Biochemist: Which surface does this nanobody cover on its target, an Arm DNA-binding domain-containing protein from Acetobacter?

Target: MLTDTGVKTAKARDKAYRLADSEGLFIHVMPTGKKFWRMRYRSSGKEQTLTFGPSPSVSLREAQWYAR

Starting nanobody: QVQLQESGGGLVQAGGSLRLSCAASGRTRNIVRMGWFRQAPGKEREFVATILGYTGSTYYTDSVKGRFTISRDNAKNTVYLQMNSLKPDDTAVYYCAAPLNYSDDYSDESKYKYWGQGTQVTVSS

Backbone model:
Amino acid sequence: MLTDTGVKTAKARDKAYRLADSEGLFIHVMPTGKKFWRMRYRSSGKEQTLTFGPSPSVSLREAQWYAR
Amino acid sequence: QVQLQESGGGLVQAGGSLRLSCAASGRTRNIVRMGWFRQAPGKEREFVATILGYTGSTYYTDSVKGRFTISRDNAKNTVYLQMNSLKPDDTAVYYCAAPLNYSDDYSDESKYKYWGQGTQVTVSS
Repeated sequence: MLTDTGVKTAKARDKAYRLADSEGLFIHVMPTGKKFWRMRYRSSGKEQTLTFGPSPSVSLREAQWYAR
Repeated sequence: QVQLQESGGGLVQAGGSLRLSCAASGRTRNIVRMGWFRQAPGKEREFVATILGYTGSTYYTDSVKGRFTISRDNAKNTVYLQMNSLKPDDTAVYYCAAPLNYSDDYSDESKYKYWGQGTQVTVSS
């Protein structure tokens, strides 16, 4: 489970990386420092990724609501 | 899979009002934005209004600002378009649409995956 502080303080690295929450939700931290809420899930035998929007405009609570 | 169904279209005299509804069903929790587009006979489909899911931020094309209002009821998975001060130029088939993914390009119809069948709005002079 992520926290608001953990998301806010996550720093950019040389490569994009993910910090997992639950239900397939993660925050995707880009090298530019931009952060996007995304969800990995399976549909019809295929793995797909949805993008819910940028942090902090979309909050952790909002992203969790979209992922349920 | 998401299904969208518009309702509330009809014939109205210029200066009148209509309220359109767009009911979403299926896996609606993943929908981060809903929008309205319209297509007049012989013209390209154009953006009308959009509402961002949880925050409720709204955007409108210039020709409807001050006259049209988009709103939503998350409990009913329904988005509304209140159209006031209607003009003959507002005559069109109105489509509800939703994207698969978030995009800042809210007026670009190519970013929208799910579309309703449309509802006819006719404004007579």

Structural biologist: It covers a strand and a neighbouring helix, which display target Leu50, Phe52, Trp65 and Tyr66. Numbering runs sequentially along each chain. Every structure and binding outcome here is computed, not measured.

Biochemist: Binder Val32, in CDR1, rests against target Phe52 and Tyr66. Does Val32→Leu weaken or strengthen the grip?

Structural biologist: It is predicted to weaken it. No reliable pose emerges, so the contacts cannot say why.

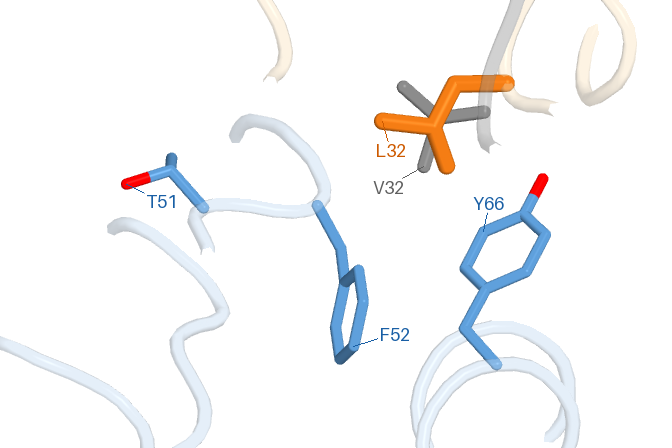
Val32→Leu near target Phe52 and Tyr66, with the old side chain gray, the new orange and target residues blue. These views use one predicted model apiece and draw its polar contacts as dashes; the text counts only contacts that most of the models share.

Biochemist: Binder Leu100, in CDR3, touches target Leu50. Would Leu100→Tyr be worth keeping?

Structural biologist: No, predicted binding declines, and the placement is uncertain. A rigid ring may suit that spot less than leucine.

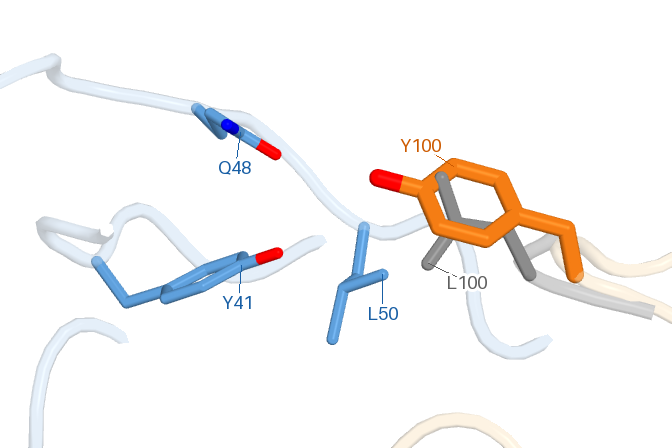
Leu100→Tyr near target Tyr41, Gln48 and Leu50.

Biochemist: Binder Thr55, in CDR2, grazes target Ser57 and Glu62, while binder Asn101 hydrogen-bonds to the target's Thr51 backbone. Do Thr55→Asp and Asn101→Gln together improve or worsen binding?

Structural biologist: They worsen it in the prediction, leaving no dependable pose. Aspartate might repel target Glu62, or glutamine overreach the backbone; this step cannot separate them.

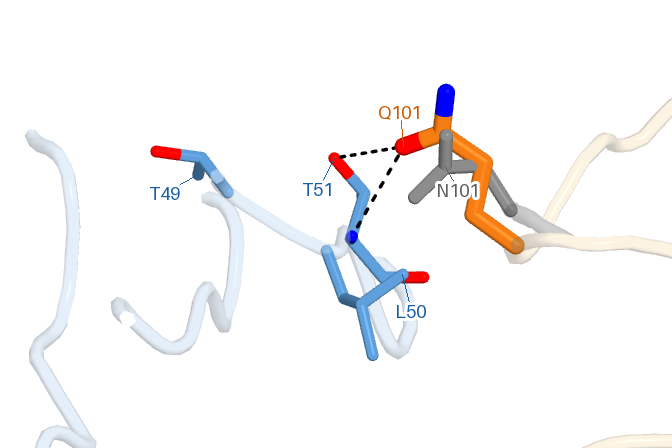
Asn101→Gln near target Thr49, Leu50 and Thr51.

Biochemist: Binder Tyr102 pairs backbones with target Thr51 and lies along the strand through Pro54. How would you characterise Tyr102→Arg?

Structural biologist: Impaired binding is predicted, with no settled pose. A flexible, charged chain probably covers that strand less well than a ring.

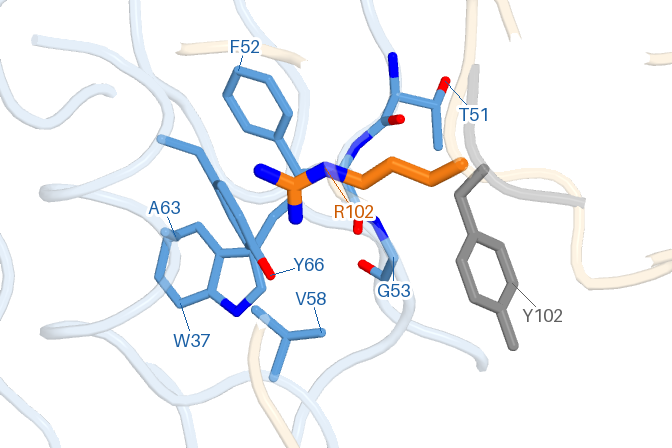
Tyr102→Arg, overlaid on the earlier pose, near target Thr51, Phe52 and Gly53.

Biochemist: Binder Leu52, in CDR2, has no consistent partner. Suppose Leu52→Arg were present. Would this be a poorer binder?

Structural biologist: No, a much better one by prediction. Arg52 forms a salt bridge with target Glu62 and hydrogen-bonds to the target's Ser57 backbone, its length and charge apparently reaching partners leucine cannot use. Binder Arg27 also meets target Tyr41, and binder Tyr54 meets target Trp65. This becomes the working design.

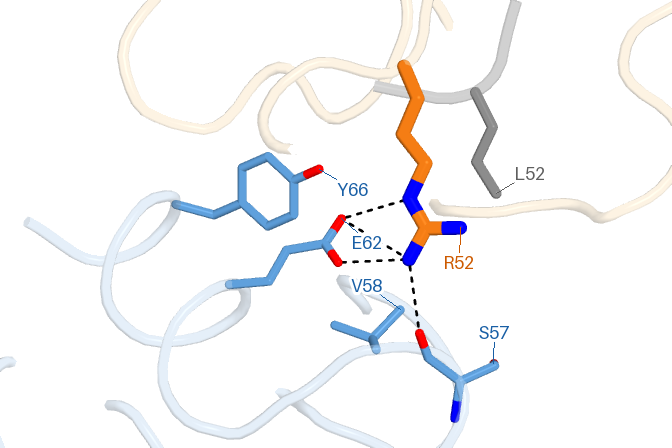
Leu52→Arg near target Ser57 and Glu62.

Biochemist: Binder Asn101 and Tyr102 still hold the strand at target Thr51. How do Asn101→Leu and Tyr102→Arg alter the interaction?

Structural biologist: The predicted interaction is greatly diminished, with no trustworthy pose. Leucine's side chain cannot hydrogen-bond, and arginine has already fared poorly alone, so both may contribute.

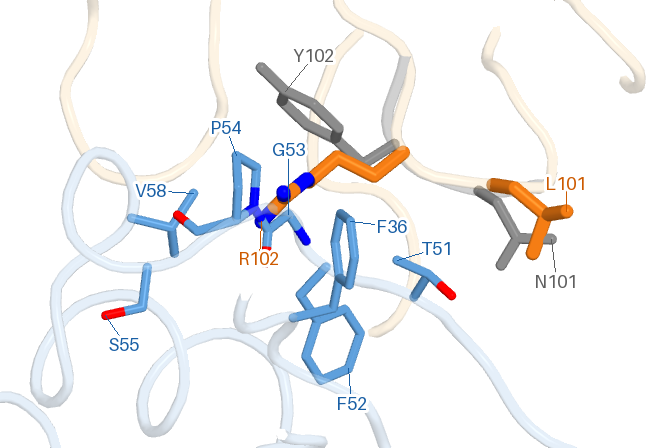
Asn101→Leu and Tyr102→Arg, overlaid on the earlier pose, near target Thr51 to Pro54.

Biochemist: Binder Val32 touches target Phe52 and Tyr66; binder Tyr54 lies along the helix, its backbone bonded to target Tyr66. Do Val32→Tyr and Tyr54→Phe weaken or strengthen the grip?

Structural biologist: They weaken it sharply in the model. Phe54 keeps the helix packing but loses the hydrogen bond. Tyr32 loses target Phe52, binder Asn30 shifts from the strand towards target Trp65, and binder Arg27 leaves target Tyr41. The larger ring may displace CDR1.

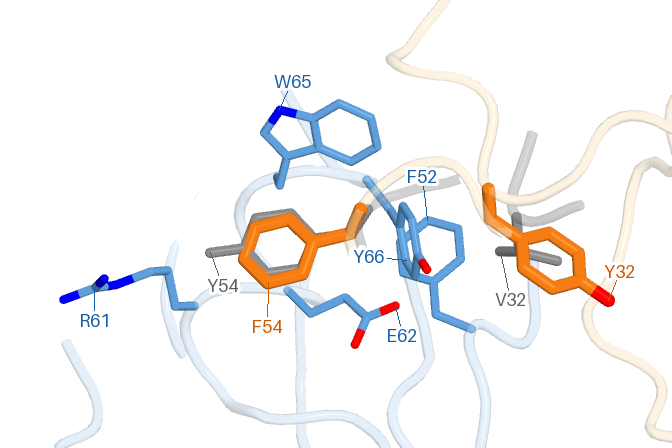
Val32→Tyr and Tyr54→Phe near target Phe52, Glu62, Trp65 and Tyr66.

Biochemist: With binder Arg52 present and Val32 against the same two rings, would Val32→Leu be worth keeping?

Structural biologist: No, computed binding declines. Leu32 still touches target Phe52 and Tyr66, so the contacts offer no explanation; valine's compact shape may simply fit better.

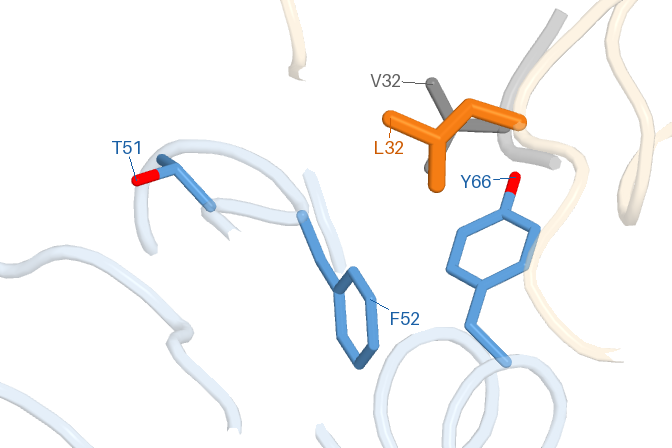
Val32→Leu near target Thr51, Phe52 and Tyr66.

Biochemist: Binder Val32 sits on those rings, and binder Leu100 on target Leu50. Do Val32→Tyr and Leu100→Tyr improve or worsen binding?

Structural biologist: They worsen predicted binding greatly, although Tyr100 adds hydrogen bonds to target Tyr41 and Gln48. Tyr32 again loses target Phe52, and the same CDR1 shift appears, suggesting that Tyr32 drives that rearrangement.

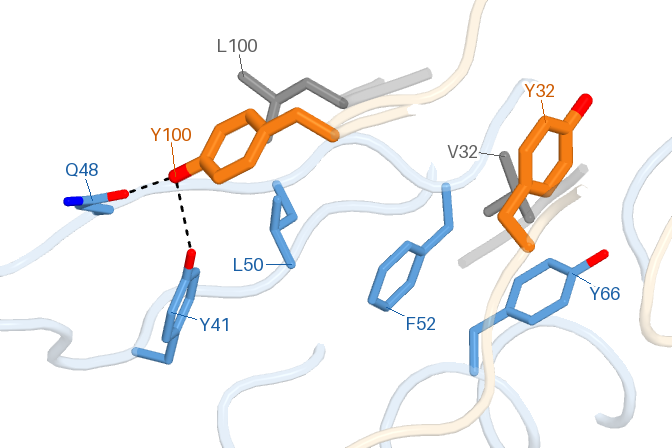
Val32→Tyr and Leu100→Tyr near target Tyr41, Gln48, Phe52 and Tyr66.

Biochemist: Binder Arg29 leans on target Arg68, and binder Arg52 engages target Ser57 and Glu62. Characterise Arg29→Phe with Arg52→Leu.

Structural biologist: Severely impaired binding is predicted, without a credible pose. Surrendering the salt bridge could account for it, leaving the effect of Phe29 unknown.

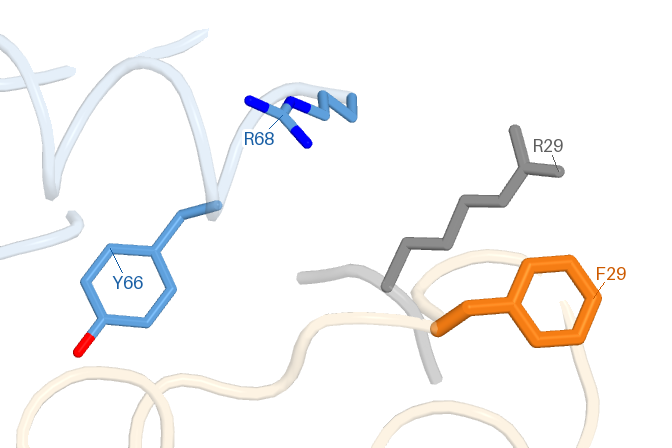
Arg29→Phe near target Tyr66 and Arg68.

Biochemist: Binder Gly53 only brushes target Trp65 and Tyr66, while binder Val32 contacts target Phe52 and Tyr66. With Val32→Leu and Gly53→Met, would this be a poorer binder?

Structural biologist: No, it is predicted to be about as good. Leu32 keeps its partners and Met53 settles on target Trp65, though binder Tyr54 loses its backbone hydrogen bond. Since Leu32 alone is unfavourable, methionine seems to compensate. The working design stays unchanged.

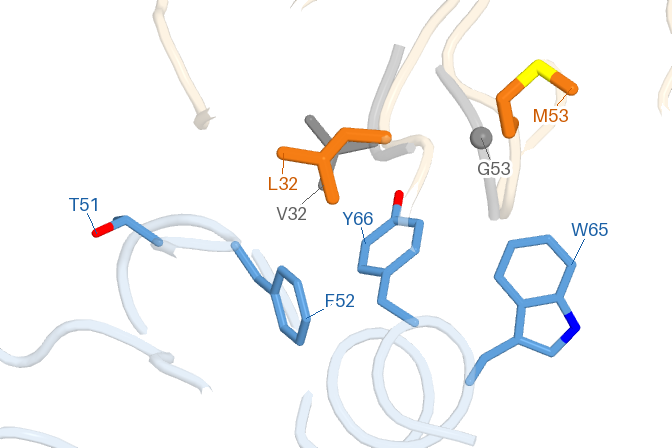
Val32→Leu and Gly53→Met near target Phe52, Trp65 and Tyr66.

Biochemist: Binder Tyr102 covers target Thr51 through Pro54. How does Tyr102→Trp alter the interaction?

Structural biologist: The modelled interaction is enhanced. Trp102 retains the backbone pairing and strand contacts and also reaches target Val58, probably burying more nonpolar surface under its broader ring. It joins the working design.

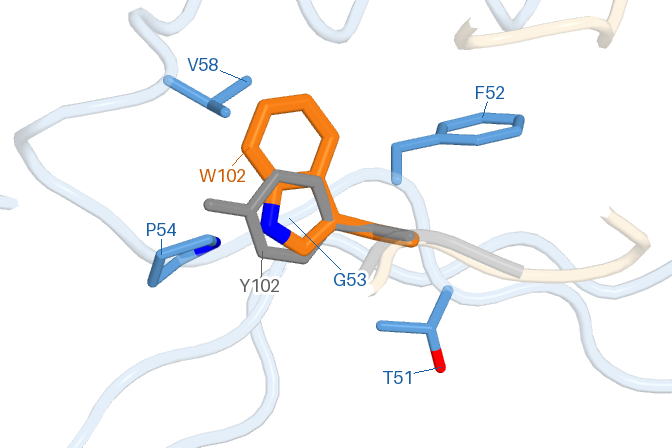
Tyr102→Trp near target Phe52, Pro54 and Val58.

Biochemist: Binder Arg27 touches target Tyr41, and binder Val32 the Phe52–Tyr66 pair. Do Arg27→Tyr and Val32→Ser weaken or strengthen the grip?

Structural biologist: The predicted grip is far weaker, and the pose unresolved. Small, polar serine may serve those rings poorly, but Tyr27 could also be responsible.

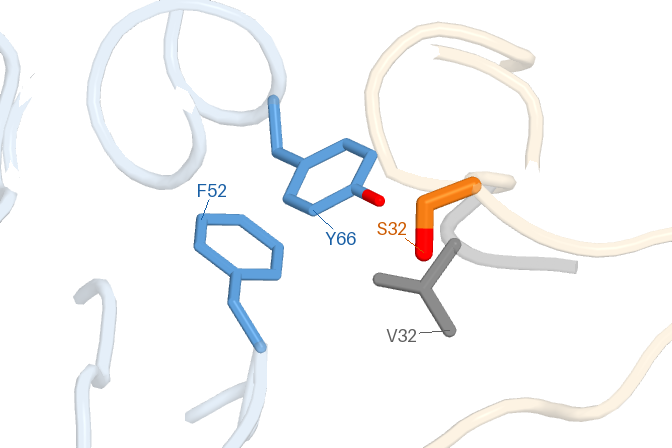
Val32→Ser, overlaid on the earlier pose, near target Phe52 and Tyr66.

Biochemist: Binder Asn30 touches target Leu50 and Phe52 and bonds to the Tyr66 backbone; binder Gly53 skims the helix. Would Asn30→His with Gly53→Met be worth keeping?

Structural biologist: Yes, predicted binding improves. His30 preserves those contacts and adds target Met39 and Ala67, plausibly because its ring both fills space and hydrogen-bonds. Met53 meets target Trp65, while binder Tyr54 again loses its backbone bond. Neither replacement earns sole credit, and both enter the working design.

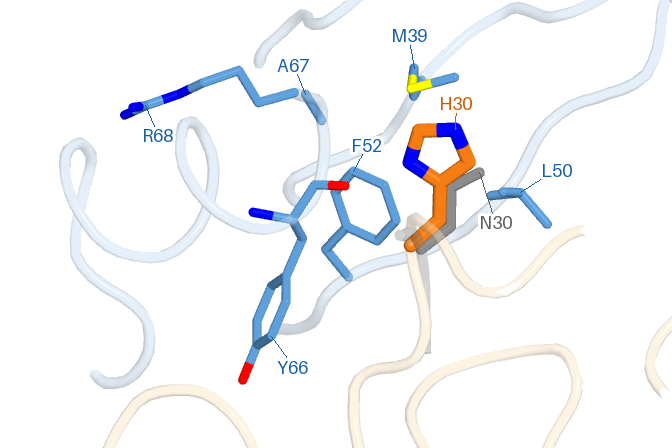
Asn30→His near target Met39, Leu50, Phe52, Tyr66 and Ala67.

Biochemist: Binder Met53 now rests on target Trp65, and binder Val32 on its usual rings. Do Val32→Leu and Met53→Gly improve or worsen binding?

Structural biologist: They worsen it in the prediction. Leu32 keeps its partners and binder Tyr54 regains its bond, but glycine hardly reaches target Trp65. Either replacement could be costly.

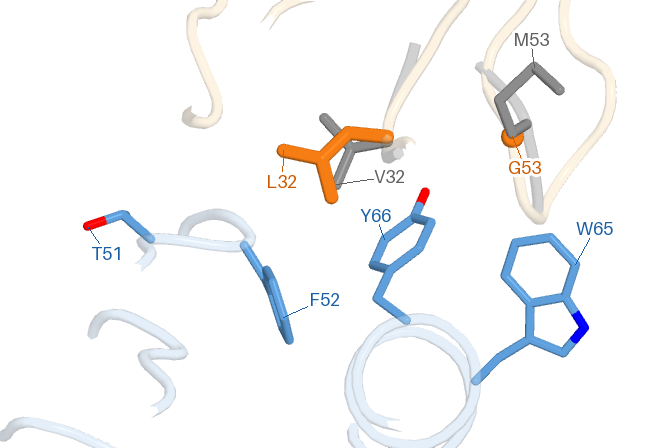
Val32→Leu and Met53→Gly near target Phe52, Trp65 and Tyr66.

Biochemist: Binder Trp102 spans target Thr51 through Pro54 and reaches Val58. Characterise Trp102→Val.

Structural biologist: Predicted binding is heavily impaired. The backbone pairing survives, but valine packs only against target Phe52, and binder Met53 loses target Trp65. Broad side-chain coverage evidently matters here.

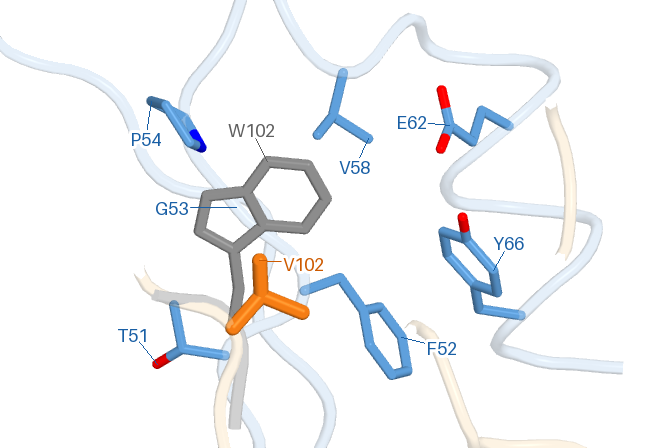
Trp102→Val near target Thr51, Phe52, Pro54 and Val58.

Biochemist: Which design is best overall?

Structural biologist: The working design, carrying Asn30→His, Leu52→Arg, Gly53→Met and Tyr102→Trp. Its interface is confidently modelled, and its predicted binding is far better than the start's.

Final nanobody: QVQLQESGGGLVQAGGSLRLSCAASGRTRHIVRMGWFRQAPGKEREFVATIRMYTGSTYYTDSVKGRFTISRDNAKNTVYLQMNSLKPDDTAVYYCAAPLNWSDDYSDESKYKYWGQGTQVTVSS

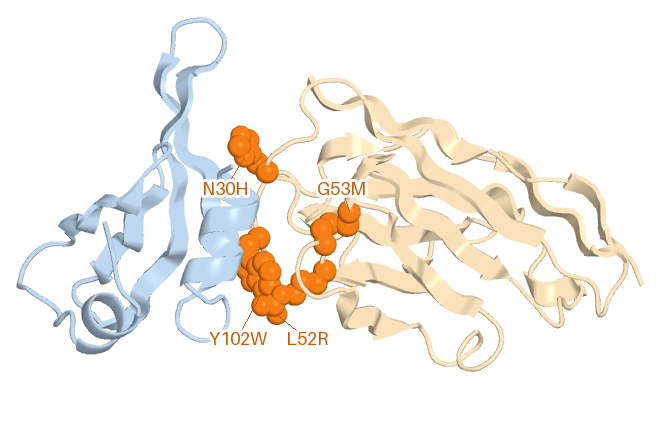
The final complex, with the target pale blue, the binder pale orange and changed side chains as orange spheres.

Biochemist: What does this target want from a binder?

Structural biologist: The predictions favor arginine at binder position 52, reaching target Glu62 and the Ser57 backbone, and a broad aromatic at 102, covering the strand while pairing backbones with target Thr51. They favor compact valine at 32 against target Phe52 and Tyr66, and leucine at 100 against target Leu50. Binder His30 and Met53 are favored together, filling space near target Met39 and Trp65. Binder Tyr54 on the helix and Asn101 on the strand also carry the interface, though neither is varied alone.

They disfavor extra bulk at 32, tyrosine at 100, and arginine or valine at 102. Added hydrogen bonds do not appear to rescue a design whose aromatic packing is disturbed.